Engineer: The target is a Pseudomonas cytoplasmic protein, possibly just one domain: MNHFDTELEKSLKTDNIHYERLPKKDEENLINKIQQKITFSGSQINWKILQNATDLSHIDKSLAFSEISEKLNSLGVQRVIFLGDSAIEYAYSIAIADLRRALDIFAEFPQHTYIFPEQLHWIACLAFEGHIDYADLPYDEA

The starting nanobody is: QVQLQESGGGLVQPGGSLRLSCAASGTTSGLEAMGWYRQAPGKERELVASILKTDRKYYAESVEGRFTISRDNVKNTLYLQMNSLKPEDTAMYYCRDEYTKSWGQGTQVTVSS

Predicted complex (target, then binder):
């Protein structure tokens, strides 16, 4: 486990955030699912082709994080996945009650942070450069 | 692309102090997430200290309490204050931009009586 994960988990514990570090196999499955459902343009999600894509990059960061939290709460999920593309090696499951504080913590790290429910029917990205976007994703066929 | 240049290394006696500097160029956004690393001969490069966007700082256990990382975003410069130096601190010291993953060229620190 690299030093960024170590420091992340220290911060989560200090703030009494209920989290679970996911096994590498589960993380690999999530990455594969993302790659199947999402088209990238370079290093960025191609937001233009996703349904209800919303760009929050122009509003105050605190308001943007509150909007992301409200959206995820409205989905009725109990846990949310945080997945980084660089500094943070592992994916983390965060209890919905702790989501707003977790957004502040994860945003500190030098990476793009993807935030989504396990079912991956919605996704947000906190880009390290400050871009903040979210969109709906199609449900899996029955 | 960011370019990084370390300076301030040298020869110092045990118990002495040095201040390393890392000047950044090629970016206008400042030094947001940065680290200091060191590599002794025959060893792997290791993290010494890091500083995040919010000024949160992390240190290797071997240097905690002795070393201080800081930055000046006006001067676009990262610092490492090294106090109570030991022979075990002898290494080439590198700064790194943790987002772009760019390395500096290094500055030698030698702690010897």
């Amino acid at each position: 486990m690299n030093h960024f994960d170590t420091e992340l988990e220290k911060s989560l514990k200090t703030d009494n955030i209920h989290y679970e570090r996911l096994p590498k196999k589960d993380e690999e499955n999530l990455i594969n699912k993302i790659q199947q459902k999402i088209t990238f343009s370079g290093s960025q999600i191609n937001w233009k082709i996703l349904q209800n894509a919303t760009d929050l990059s122009h509003i105050d960061k605190s308001l943007a994080f509150s909007e992301i939290s409200e959206k995820l709460n409205s989905l009725g999920v109990q846990r949310v996945i945080f997945l980084g593309d660089s500094a943070i090696e592992y994916a983390y499951s965060i209890a919905i009650a702790d989501l707003r504080r977790a957004l502040d913590i994860f945003a500190e790290f030098p990476q793009h942070t993807y935030i989504f429910p396990e079912q991956l029917h919605w996704i947000a990205c906190l880009a390290f450069e400050g871009h903040i976007d979210y969109a709906d994703l199609p449900y899996d066929e029955a | 692309q960011v370019q990084l240049q370390e300076s301030g290394g040298g020869l110092v006696q045990p118990g002495g102090s040095l201040r390393l500097s890392c000047a950044a160029s090629g970016t206008t956004s400042g030094l947001e997430a940065m680290g200091w690393y060191r590599q002794a001969p025959g060893k792997e490069r290791e993290l010494v200290a890091s500083i995040l966007k919010t000024d949160r700082k992390y240190y290797a256990e071997s240097v905690e309490g002795r070393f201080t990382i800081s930055r000046d975003n006006v001067k676009n410069t990262l610092y490492l204050q090294m106090n109570s130096l030991k022979p075990e601190d002898t290494a080439m010291y590198y700064c790194r931009d943790e987002y772009t993953k760019s390395w500096g060229q290094g500055t030698q620190v030698t702690v010897s009586s």

Where does it sit?

Analyst: Against the target's helical H3, F4, E7, S11, A107 and E108, and its loop residues F109, P110, F128 and E129. Numbering is sequential along each chain, without an antibody scheme. All structures and outcomes here are computed by a model rather than measured. Each design is compared with its parent, the best one so far.

Engineer: In the binder's CDR2, Y58 rests against target E7. What does Y58F do?

Analyst: It outperforms the starting design in silico and becomes the parent. F58 still touches E7, and binder L52 gains contact with target E108. The hydroxyl had no predicted hydrogen bond to the target, so losing it may spare the cost of burying a polar group.

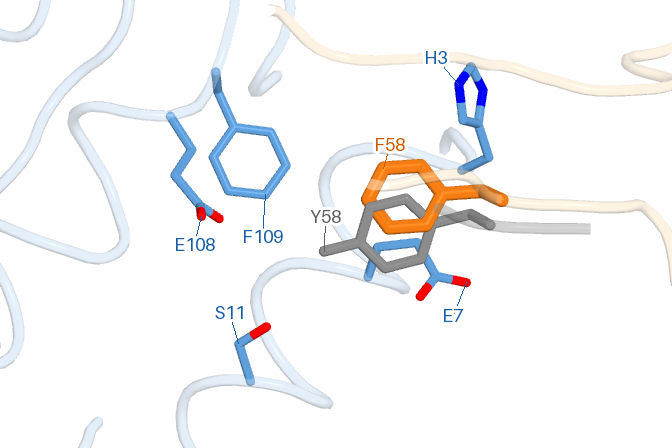
Y58F near target E7 and F109, with the old side chain gray, the new one orange and target residues blue. Here and below, any dashes link polar atoms that lie close in one sampled model; the description keeps to bonds found in a majority of the models.

Engineer: Binder L52, also in CDR2, lies against target E108 and F109. What about L52F?

Analyst: That underperforms badly in silico, so leucine stays. The model cannot place the binder reliably. A rigid ring may be too bulky here.

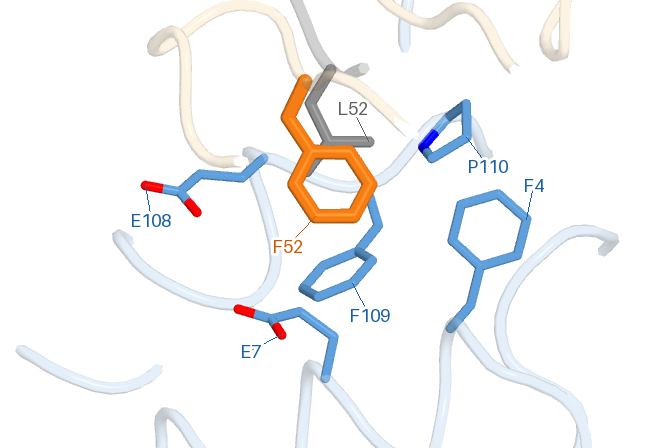
L52F with target F4, E108 and F109.

Engineer: Nearby, binder T54 touches target E108. And T54N?

Analyst: This design outperforms the parent and replaces it. N54 hydrogen-bonds to E108, and its amide is plausibly a better-placed donor for that carboxylate. Binder Y37 and S50 also gain hydrogen bonds to target H3 and E7, respectively, though CDR3 loses some packing.

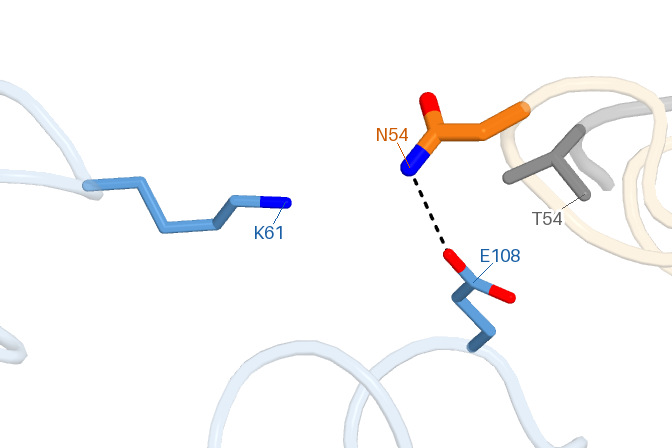
T54N beside target K61 and E108.

Engineer: Next come S50D and L52I together. In the binder's CDR2, S50 hydrogen-bonds to target E7, and L52 contacts target F109.

Analyst: The pair outperforms in silico, and both mutations carry forward. D50 hydrogen-bonds to target H3 and lies against F4, while I52 touches target E108 and F109. Binder F58 now reaches F109 too. An acceptor facing histidine and a branched hydrophobe beside phenylalanine both make chemical sense, but neither can be credited separately.

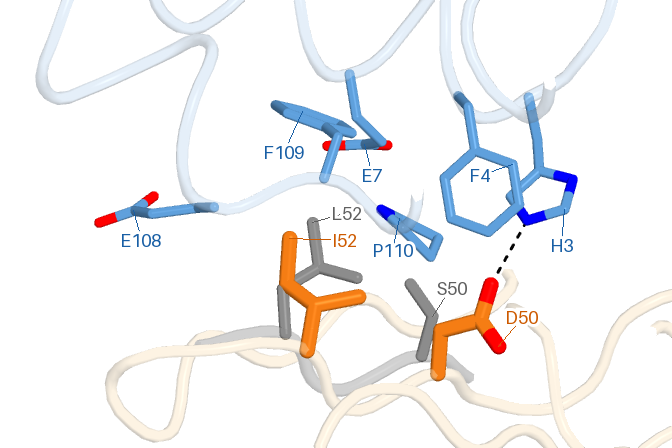
S50D and L52I among target H3, F4, E108 and F109.

Engineer: Binder R56 in CDR2 hydrogen-bonds to target S11 and forms a salt bridge with E108. How does R56P fare?

Analyst: It underperforms by a wide margin and is dropped. No dependable complex emerges. Proline can make neither interaction, and its constrained backbone may also distort the loop.

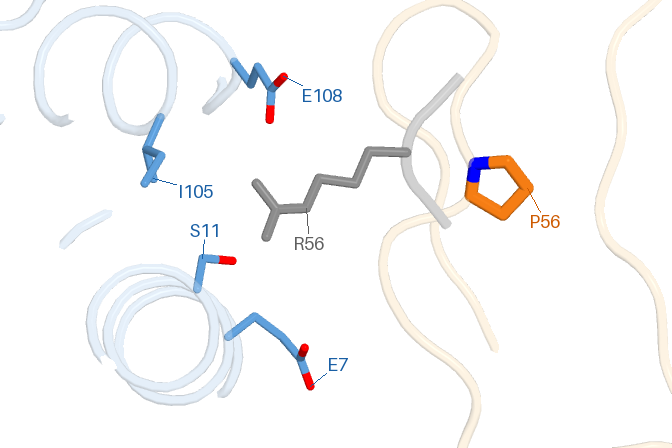
R56P, overlaid on the parent's pose, near target S11 and E108.

Engineer: In CDR3, binder E98 sits against target F4 and P110. What happens with E98K?

Analyst: The design heavily underperforms the parent, which stays. Its placement is uncertain. The parent's contacts show no salt bridge to lose, so they don't readily explain the result.

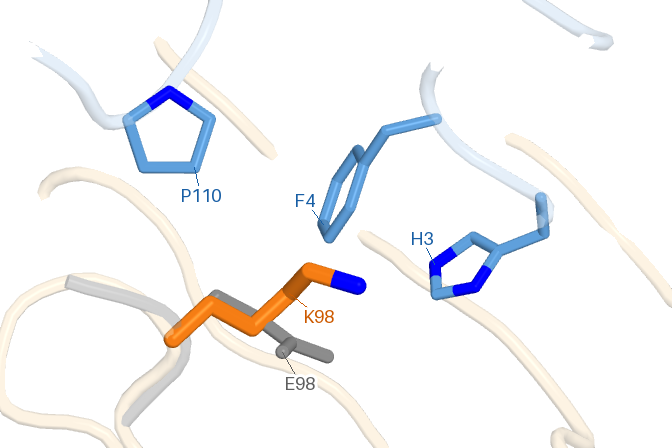
E98K, overlaid on the parent's pose, near target F4 and P110.

Engineer: How about I52F with R56N? Binder I52 touches target E108 and F109, and R56 has its links to S11 and E108.

Analyst: Together they underperform in silico, and neither is kept. F52 contacts target F4, E7 and F109, so a ring can be accommodated in this design. N56 hydrogen-bonds to target E108, but the salt bridge and S11 bond disappear. Binder D50 also ends up near the like-charged target E7. Any of these changes could contribute.

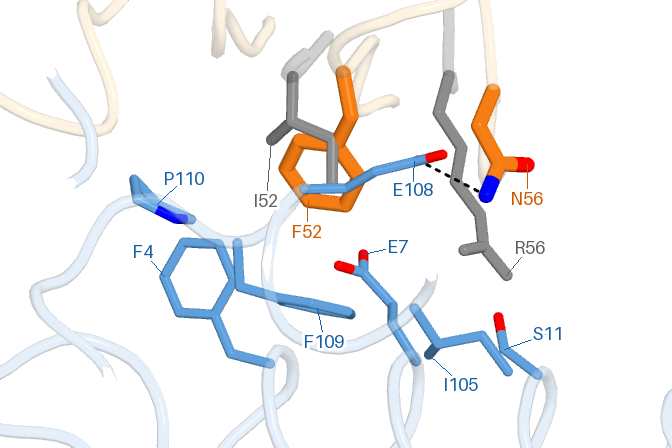
I52F and R56N with target F4, E7, S11, E108 and F109.

Engineer: Binder Y99 in CDR3 lies across target P110, F128 and E129, hydrogen-bonding to E129. What does Y99G give?

Analyst: A design that greatly underperforms, so tyrosine remains. G99 only grazes P110 and F128. The ring probably supplies a broad surface against these nonpolar residues that glycine cannot replace.

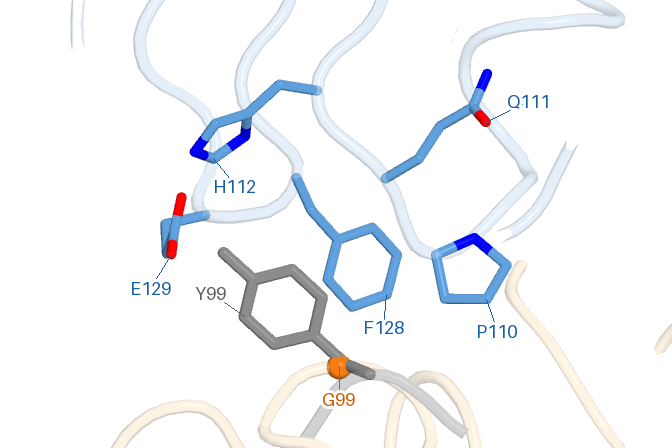
Y99G facing target P110, F128 and E129.

Engineer: Take K53F with Y99R. Binder K53 in CDR2 touches target E108 and F128 and hydrogen-bonds to the F128 backbone. Y99 has the contacts just described.

Analyst: In silico, the pair underperforms severely and is discarded. The model finds no convincing arrangement. Losing lysine's hydrogen-bond donor or tyrosine's ring could each matter, and this design cannot separate them.

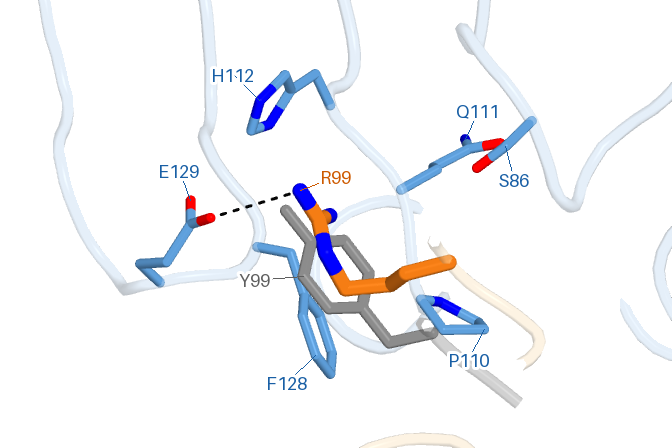
Y99R near target P110, F128 and E129.

Engineer: Binder F58 rests on target E7 and F109. What about F58I?

Analyst: It performs about level with the parent, which keeps F58. I58 touches target H3, F4 and E7, and binder R56 gains a salt bridge to E7. Aromaticity appears optional here, with another hydrophobe serving similarly through different contacts.

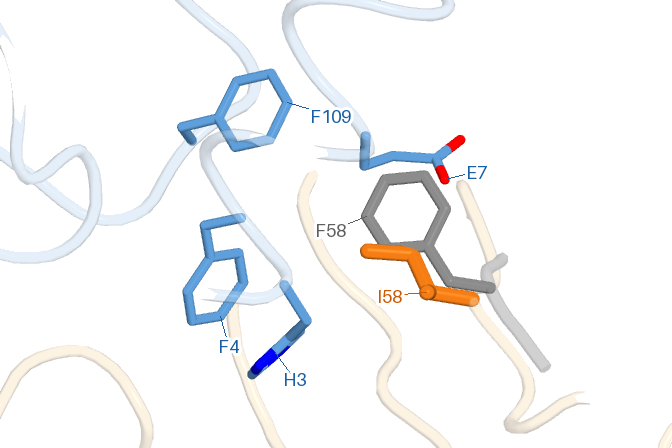
F58I among target H3, F4, E7 and F109.

Engineer: And F58Y with Y99K? That changes the binder's ring against target E7 and F109, and its ring against P110, F128 and E129.

Analyst: This combination sharply underperforms, leaving the parent unchanged. No trustworthy pose results. It restores a hydroxyl whose removal helped earlier and again takes away the ring at 99, so both mutations are suspect.

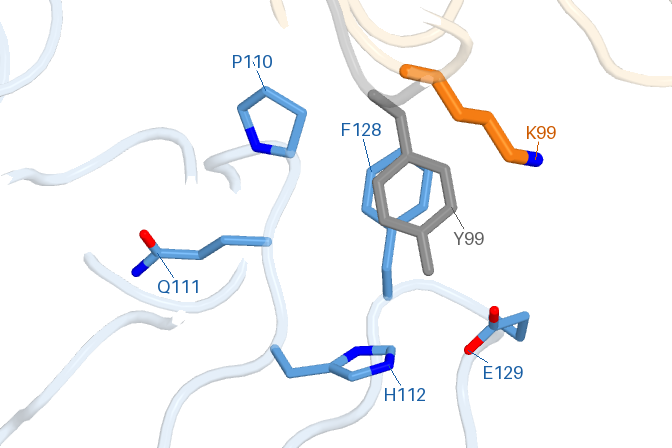
Y99K near target P110, F128 and E129.

Engineer: What does F58K do alone, replacing that same binder contact with target E7 and F109?

Analyst: It underperforms the parent by far and is set aside. The binder's position cannot be predicted with confidence. Lysine might seem a natural partner for E7, but the results with phenylalanine and isoleucine suggest this spot prefers nonpolar packing.

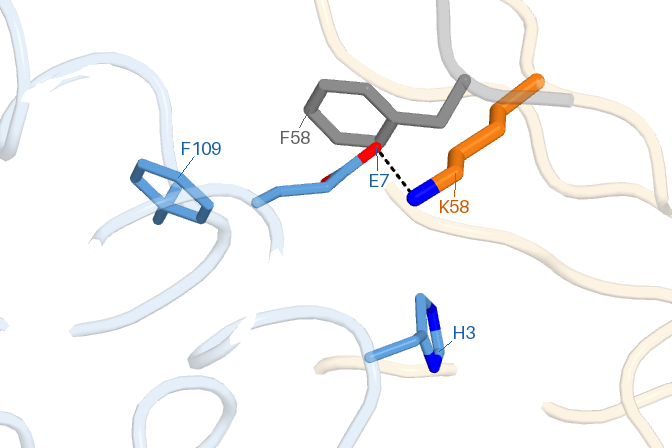
F58K beside target H3, E7 and F109.

Engineer: Binder N54 hydrogen-bonds to target E108. How does N54H compare?

Analyst: Histidine underperforms asparagine in silico, so N54 stays. H54 still hydrogen-bonds to E108, and the contacts don't explain the difference. The smaller amide may simply fit better.

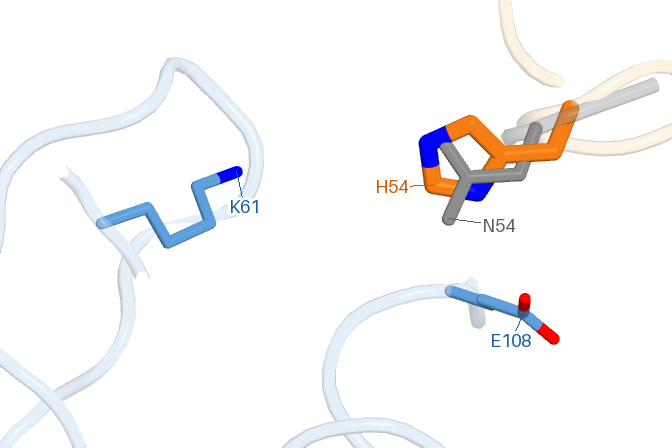
N54H beside target K61 and E108.

Engineer: In CDR1, binder A33 touches target P110 and F128. What about A33F?

Analyst: The design underperforms drastically and isn't retained. The model gives no reliable docking arrangement. There is probably too little room for a ring where the methyl group already meets the target.

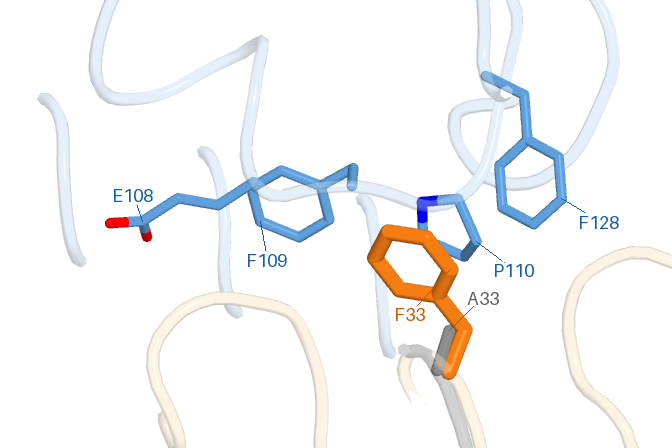
A33F with target F109, P110 and F128.

Engineer: And A33G, at that same binder contact with target P110 and F128?

Analyst: It outperforms in silico and becomes the parent. G33 hardly contacts either residue, but binder T28 now meets target F128 and E129, and binder S29 hydrogen-bonds to the F128 backbone. Binder Y99 loses its contacts with E129. Less bulk or greater backbone freedom may let CDR1 settle against the target.

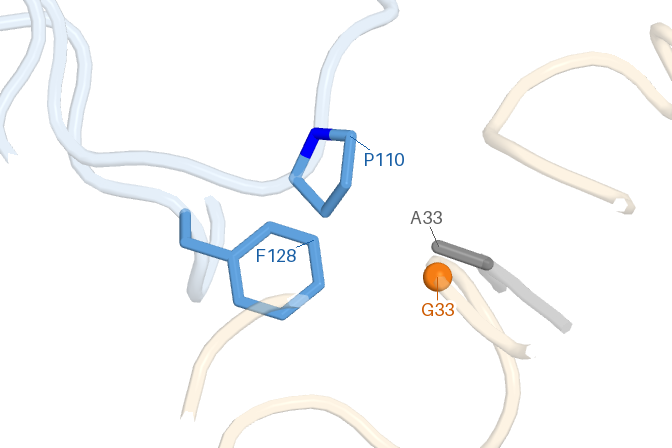
A33G facing target P110 and F128.

Engineer: Binder E98 now touches target F4 and P110, with a backbone hydrogen bond to S86. What follows from E98Y?

Analyst: It strongly underperforms, and glutamate stays. Y98 still contacts F4 and P110, and binder Y99 regains its bond to target E129. However, the S86 bond at 98 goes, along with the new contacts from binder T28 and S29. The ring may shift how the binder sits. Since lysine also fared poorly, glutamate's shape or charge seems to matter.

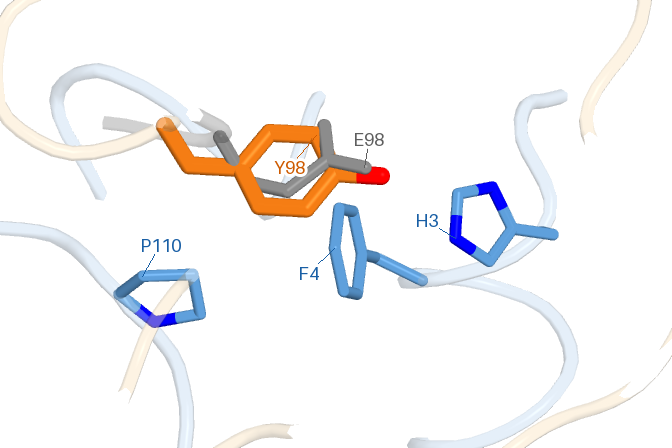
E98Y near target H3, F4 and P110.

Engineer: Which design is best overall?

Analyst: The one carrying A33G, S50D, L52I, T54N and Y58F. It far outperforms the start in silico, with a confidently predicted interface, although real binding is unknown. Its sequence is: QVQLQESGGGLVQPGGSLRLSCAASGTTSGLEGMGWYRQAPGKERELVADIIKNDRKFYAESVEGRFTISRDNVKNTLYLQMNSLKPEDTAMYYCRDEYTKSWGQGTQVTVSS

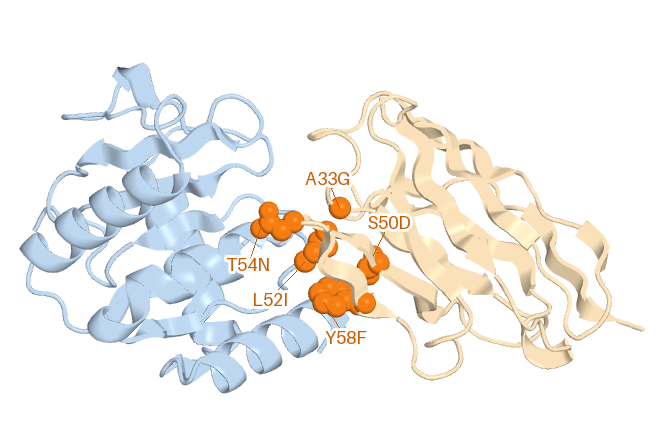
The final complex, with the target pale blue, the binder pale orange and side chains that differ from the start as orange spheres.

Engineer: So what does this target want from a binder?

Analyst: The predictions favor hydrogen-bonding side chains around target E108: the binder's compact N54, and R56, which forms a salt bridge and also reaches target S11. Beside target F109, they favor hydrophobes, with phenylalanine or isoleucine at binder position 58 and an aliphatic residue at 52. Binder D50 faces target H3 and binder K53 bonds to the target's F128 backbone, though neither is tested alone.

Around target P110 and F128, they favor glycine at binder position 33, with CDR1 lying against F128, and the broad ring of Y99. In the final model that tyrosine also hydrogen-bonds to target D85 and H112. Binder E98 is best retained against target F4 and P110.

In the binder, the predictions argue against phenylalanine at 33 or 52, histidine at 54, proline at 56, lysine at 58, lysine or tyrosine at 98, and removing the ring at 99.